A binder at this site has to cover nonpolar side chains while also accommodating the acidic and basic residues around them. The target, a DUF4440 domain-containing protein from Sphingomonadales, presents a helical surface of alanines, a serine and a tryptophan, with a leucine on a nearby strand and charges of both signs close by. The binder is a 65-residue minibinder. Everything said here about binding, structures and outcomes alike, comes from computational prediction rather than measurement.

Target sequence: MITALALLIAQSAAPAPAAIPPIETARETIAAQDSALFWAAFEGCDGDKVRRYLTDDFRMIHDVGGLVVESGDEFAQQIAQSCTDREEGGPQEGYLNRRLLVPGTRQVTPLGDWGVLERGGHTFHERRMRPAGTYDANDPGGPTWVQVGGARYIHVWRWMSEEGRFRLAESISVDHGAAPPYPPSLPEEGG

Starting binder sequence: MSEEIREILKKFRKGPPEDERITALVVFLREAGASEELVEKIKKKMEKGYKKDPNFFEKLLEELE

Here is the predicted structure of the unmutated complex.
């Protein structure tokens, strides 16, 4: 009958699942995706960009607060609200923060054929306005970045075979205060 | 150059150019449709020159007019 043939045709149109890339490729991809996601979640402040990197069932667990995010939509909406709060006239007008990787700490290891585990240390920074004269009488003051926290993190990136990409499924922060002070990643001697 | 790329560059100038921030910039430029020529130009200018020029992003925006 025509109905059975239509079902067969629809099944044959389904996209083929993509194989998880080799671990060396996955490490490069995760480094890029982690950097992009956390720039967007912090200083870039863009909930739509954040959403792109999350599974629908994304969870965020904080050792202090417990299960603090229960979905990708919820996290992206929290970021979008934070961005709105920073706008002119908002309750956090002008707030700017950064999350940075502690250099050399990222490790990425396979999780079977379904994902990868990323671990590392990261630090959190806020831009603050230093008053003139803080360091000496000639200090003009101005914007400065202050490290306000740090933690170790565990990220589970799920391979989305139908999409051919990784999405973050679990973000776990532990050992708050354990990350070392953020060292500069760029040369300081000439500058 | 697209308005999206211009807005990305303006947001990115708000802080120093750590390697992971340059990596994030490249990801978003590519997502916005920036050519690989543009991406490579930006990466080359940031590797050593950004630290020496506080007006780097303003000059880059002028070059892209």
């Amino acid at each position: 009958m025509i109905t059975a043939l239509a079902l067969l045709i629809a099944q044959s149109a389904a996209p083929a699942p993509a194989a998880i890339p080799p671990i060396e490729t996955a490490r490069e991809t995760i480094a890029a995706q982690d950097s992009a996601l956390f720039w967007a979640a912090f200083e870039g402040c863009d909930g739509d960009k954040v959403r792109r990197y999350l599974t629908d069932d994304f969870r965020m667990i904080h050792d202090v607060g417990g299960l603090v995010v229960e979905s990708g939509d919820e996290f992206a909406q929290q970021i979008a609200q934070s961005c709105t709060d920073r706008e002119e006239g908002g309750p956090q007008e002008g707030y700017l923060n950064r999350r940075l990787l502690v250099p050399g700490t990222r490790q990425v290891t396979p999780l079977g054929d379904w994902g990868v585990l990323e671990r590392g240390g990261h630090t959190f920074h806020e831009r603050r306005m230093r008053p003139a004269g803080t360091y000496d009488a000639n200090d003009p003051g101005g914007p400065t970045w202050v490290q306000v926290g740090g933690a170790r993190y565990i990220h589970v990136w799920r391979w989305m075979s139908e999409e051919g990409r990784f999405r973050l499924a679990e973000s776990i922060s532990v050992d708050h205060g354990a990350a070392p002070p953020y060292p500069p990643s760029l040369p300081e001697e000439g500058g | 150059m697209s308005e999206e790329i211009r807005e990305i560059l303006k947001k990115f100038r708000k802080g120093p150019p750590e390697d992971e921030r340059i990596t994030a910039l490249v990801v978003f430029l590519r997502e916005a449709g920036a050519s690989e020529e543009l991406v490579e130009k930006i990466k080359k200018k940031m590797e050593k020159g950004y630290k020496k020029d506080p007006n780097f992003f303003e000059k880059l925006l002028e070059e892209l007019e």

In the starting model, the binder's second helix supplies most of the interface, supported by the first helix and the loop between them. Each candidate carries substitutions in the binder and is compared with the parent sequence, the best design up to that point.

Candidate 1, p.Glu20Gln/p.Ala24Ile, scores far below the parent sequence. Both positions lie in the second helix, where Glu20 rests against target Leu100 and Leu101 and hydrogen-bonds to the Leu101 backbone, while Ala24 meets target Ser35 and Trp39. The variant cannot be placed reliably on the target. A branched isoleucine may crowd the space that alanine occupies, but the pair does not reveal which substitution is responsible.

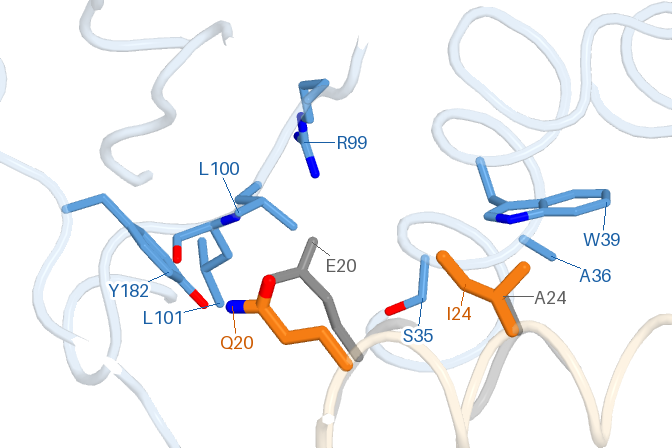
The p.Glu20Gln/p.Ala24Ile variant overlaid on the parent pose, with old side chains in gray, new ones in orange, and target residues including Ser35, Trp39, Leu100 and Leu101 in blue. Only one of the repeated predictions is pictured each time, with dashes for its possible hydrogen bonds; the text goes by what most predictions agree on, which may be fewer bonds.

Candidate 2, p.Glu20Ala, is disfavored by the calculation. No dependable binding geometry emerges for it. A methyl group is probably too short to reproduce the glutamate's packing against target Leu100 and Leu101, and it cannot form a hydrogen bond.

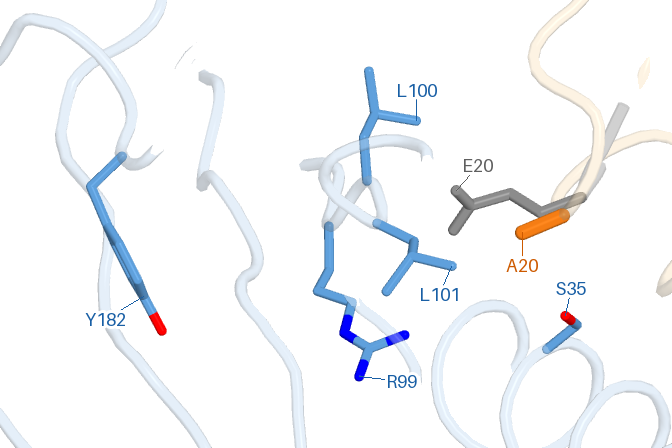
The p.Glu20Ala substitution beside target Arg99, Leu100 and Leu101.

For candidate 3, p.Lys11Tyr, the predicted effect is strongly negative. Lys11, in the binder's first helix, lies against target Trp39 and hydrogen-bonds to the backbone of target Gly44. Lysine combines a flexible hydrocarbon stem with a charged tip, a combination that a rigid phenol may be unable to imitate here. The variant's position is too uncertain to assign new contacts.

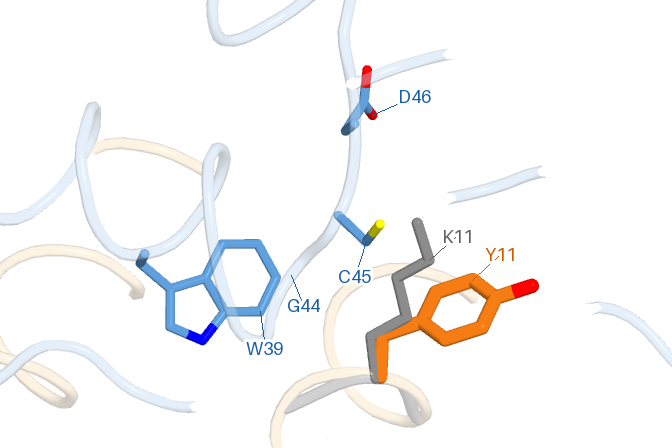
The p.Lys11Tyr variant laid onto the parent pose, near target Trp39, Gly44 and Asp46.

Candidate 4, p.Glu31Trp, is predicted to be highly deleterious. From the second helix, Glu31 forms a salt bridge with target Arg52 and a hydrogen bond with target Tyr53. Tryptophan removes the negative charge and adds a bulky ring, and either change could explain why the model no longer finds a well-defined complex.

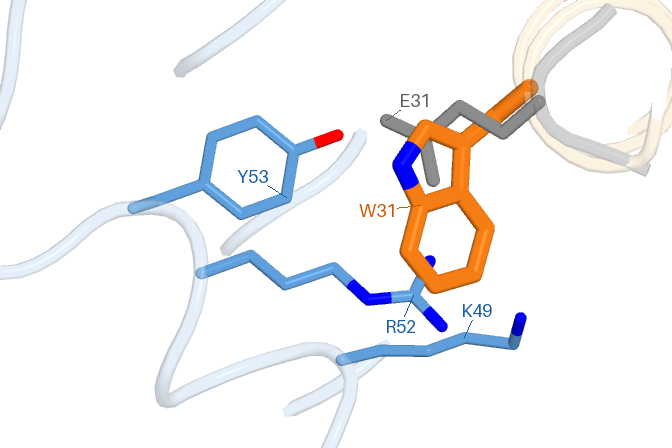
The p.Glu31Trp variant superimposed on the parent pose, with target Lys49, Arg52 and Tyr53.

The calculation strongly disfavors candidate 5, p.Ala24Met. The parent's alanine sits directly against target Ser35 and Trp39, whereas the methionine variant has no trustworthy placement. Together with the isoleucine of candidate 1, this suggests that the two helices approach too closely here to admit a large side chain.

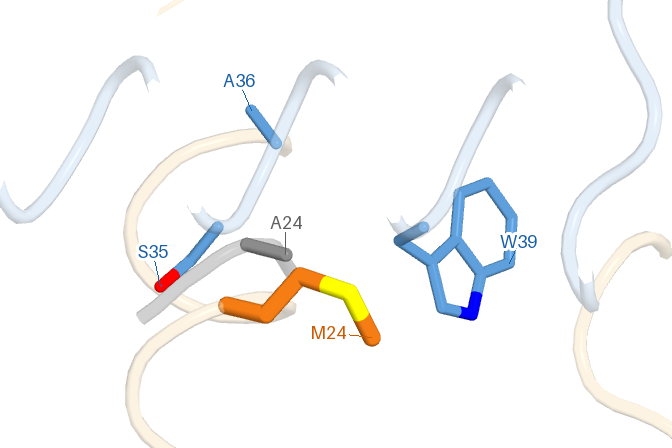
The p.Ala24Met substitution facing target Ser35, Ala36 and Trp39.

Candidate 6 carries p.Phe12Ile and scores far below the parent sequence. Phe12, in the first helix, packs against target Trp39. Isoleucine is also hydrophobic, but it is shorter and lacks a flat aromatic face, so it may fit the indole poorly. The model leaves its orientation on the target unresolved, and the starting design remains the parent sequence.

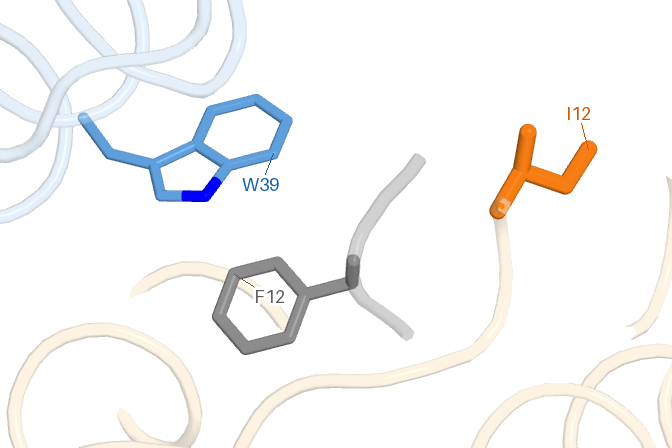
The p.Phe12Ile variant overlaid on the parent pose beside target Trp39.

Candidate 7, p.Glu18Asp/p.Glu20Gln, scores far above the parent sequence. In the binder's loop, the shorter Asp18 keeps the salt bridge to target Arg98 but gives up contact with target Tyr182. Gln20 preserves the packing against target Leu100 and Leu101 and the hydrogen bond to the Leu101 backbone. Elsewhere, binder Lys11 trades its hydrogen bond to target Gly44 for a salt bridge with target Asp46, and binder Ala24 loses contact with target Ser35.

A neutral amide may be easier to bury beside leucines than a carboxylate, and aspartate may hold the loop's salt bridge with less flexibility. Neither substitution is tested alone, so the gain belongs to the pair. Since Gln20 is tolerated here, Ile24 becomes the likelier problem in candidate 1. Asp18 and Gln20 both enter the parent sequence.

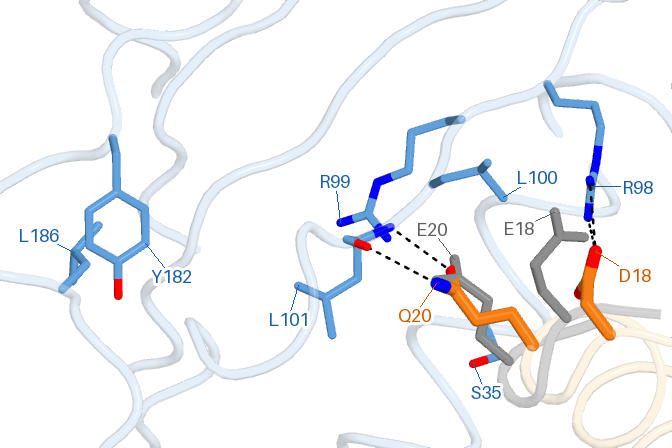
The p.Glu18Asp/p.Glu20Gln substitutions with target Arg98, Leu100, Leu101 and Tyr182.

With candidate 8, p.Arg21Gln, the predicted effect is large and negative. Arg21, in the second helix, forms a salt bridge with target Glu43. Glutamine is shorter and uncharged, and the variant settles into no convincing arrangement, which suggests that this charge pair helps locate the helix.

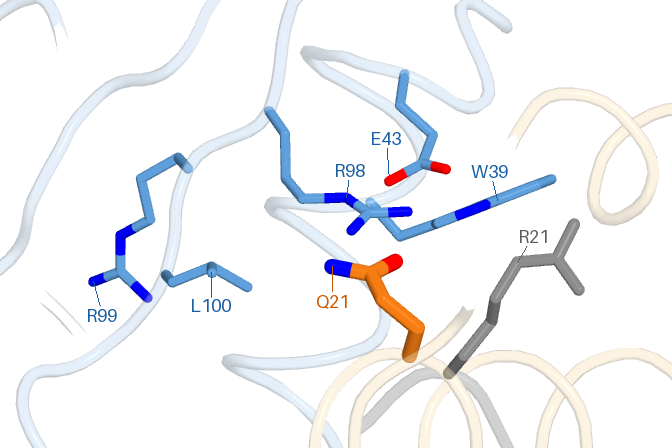
The p.Arg21Gln substitution near target Trp39, Glu43 and Arg98.

Candidate 9, p.Arg21Gln/p.Ala24Gly, is heavily disfavored by the calculation. It removes both the charge that pairs with target Glu43 and the methyl group that touches target Trp39, and its binding mode is uncertain. Because p.Arg21Gln is already very costly alone, the result says little about glycine.

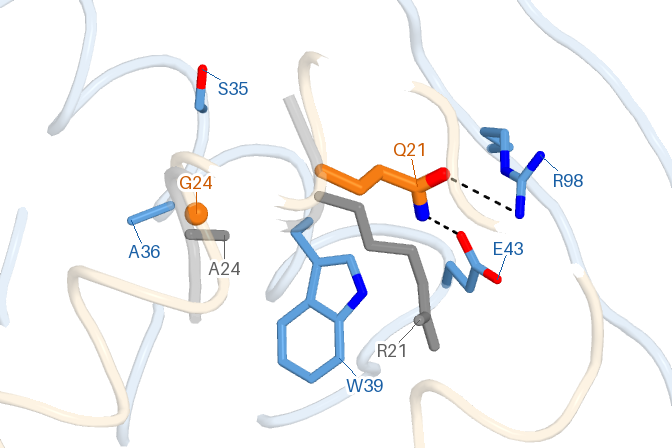
The p.Arg21Gln/p.Ala24Gly substitutions with target Ser35, Ala36, Trp39 and Glu43.

Candidate 10 is p.Ala24Gly by itself, and it scores far below the parent sequence. Glycine has no side chain to set against target Trp39, and the complex is not reliably modelled. Lost packing, a less stable second helix, or both could be responsible. With larger and smaller residues both disfavored, position 24 appears to have a narrow size preference.

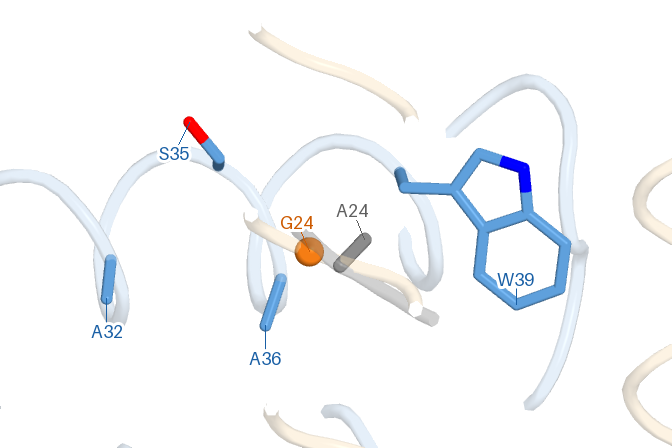
The p.Ala24Gly substitution opposite target Ala32, Ser35, Ala36 and Trp39.

Candidate 11, p.Phe12Ile/p.Gln20His, is predicted to be severely deleterious. It replaces the ring lying against target Trp39 and the amide side chain that meets target Leu100 and Leu101, and no new contacts can be read with confidence. Ile12 was strongly disfavored in the starting design and could account for the whole loss, so the effect of histidine remains open.

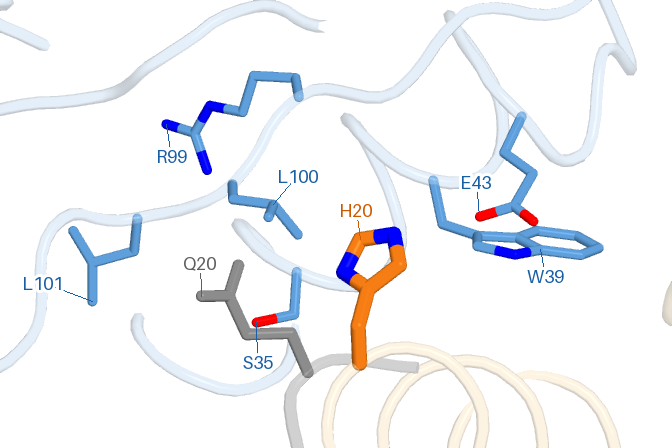
The p.Gln20His substitution near target Arg99, Leu100 and Leu101.

The calculation places candidate 12, p.Phe12Met, far below the parent sequence. Methionine is more adaptable than isoleucine, yet this variant also lacks a credible docked structure. Two nonaromatic replacements faring poorly suggests that target Trp39 prefers a ring as its partner here, although Phe12 might also support the binder's own fold.

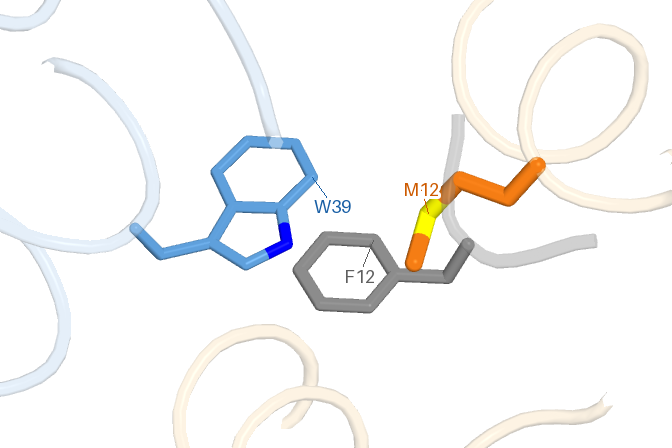
The p.Phe12Met variant laid onto the parent pose next to target Trp39.

Candidate 13, p.Phe28Tyr, is predicted to be roughly neutral. In the parent's second helix, Phe28 contacts target Ala36, Trp39, Lys49 and Tyr53. Tyrosine keeps the packing against Ala36, Trp39 and Lys49, loses Tyr53, and adds a hydrogen bond to the Ala36 backbone. That bond may simply offset the lost contact and the cost of burying a hydroxyl. The parent sequence retains Phe28.

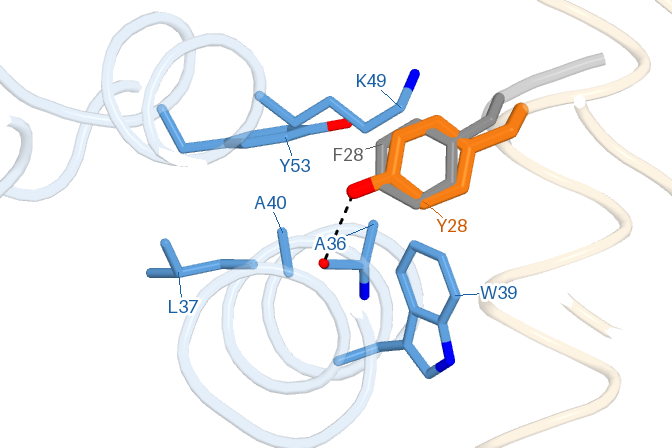
The p.Phe28Tyr substitution among target Ala36, Trp39, Lys49 and Tyr53.

Candidate 14, p.Gly15Pro, is favored by the calculation. Gly15, in the binder's loop, has no consistent contact with the target, and proline only grazes target Glu43, so direct contact hardly explains the gain. Elsewhere, binder Gln20 exchanges its hydrogen bond to the target Leu101 backbone for one to target Arg98. Binder Ala24 gains packing against target Ala36, as does binder Glu31 against target Tyr53. Proline restricts the backbone and may hold the loop in a shape that seats the second helix better. Pro15 joins the parent sequence.

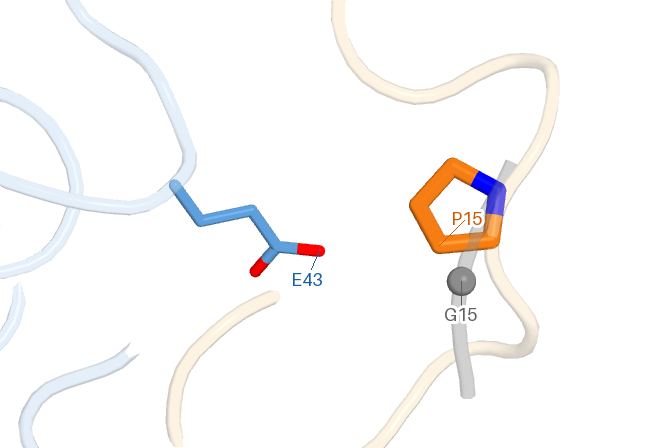
The p.Gly15Pro substitution with target Glu43.

For candidate 15, p.Ala24Gly in the proline-containing parent sequence, the predicted effect is strongly negative. The deleted methyl group now contacts both Ala36 and Trp39 of the target, and without it the binder's placement is again uncertain. The altered loop apparently does not relieve the need for alanine, and Ala24 stays.

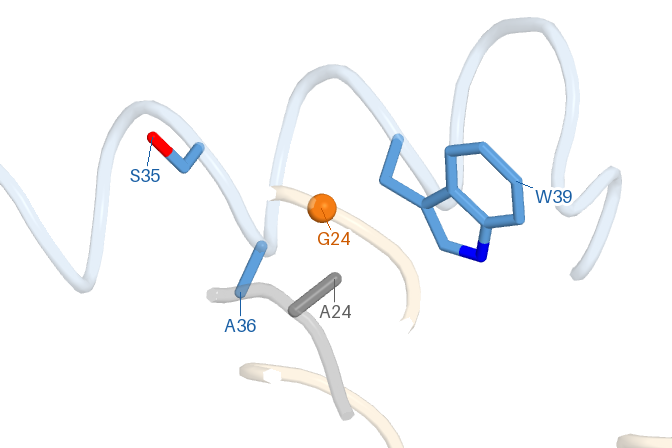
The p.Ala24Gly substitution beside target Ser35, Ala36 and Trp39.

The best design overall is candidate 14, which carries p.Gly15Pro/p.Glu18Asp/p.Glu20Gln relative to the starting design. It scores far above the start, and its interface is predicted with confidence.

Final binder sequence: MSEEIREILKKFRKPPPDDQRITALVVFLREAGASEELVEKIKKKMEKGYKKDPNFFEKLLEELE

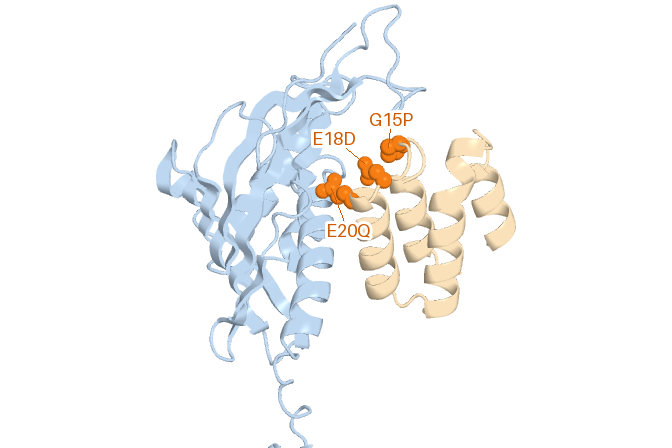
The whole final complex, with the target in pale blue, the binder in pale orange, and the side chains of Pro15, Asp18 and Gln20 as orange spheres.

Against this target, the predictions favor a close-fitting core around Trp39, which binder Lys11, Phe12, Gln20, Ala24 and Phe28 all touch in the final model. They prefer phenylalanine at position 12 and alanine at 24, and accept either phenylalanine or tyrosine at 28. Binder Thr23 and Val27 extend the packing toward target Ala32, though neither is varied.

Around that core, the favored design matches charges, pairing binder Lys11, Asp18, Arg21 and Glu31 with target Asp46, Arg98, Glu43 and Arg52, respectively. Asp18 is favored in combination with a neutral Gln20, which in the final model lies against target Leu100 and hydrogen-bonds to target Arg98 and the Arg99 backbone. Proline is preferred to glycine at loop position 15, plausibly for its rigidity. The predictions argue against bulk or glycine at 24, isoleucine or methionine at 12, trimming position 20 to alanine, and replacing the charges at 11, 21 and 31 with tyrosine, glutamine and tryptophan, respectively.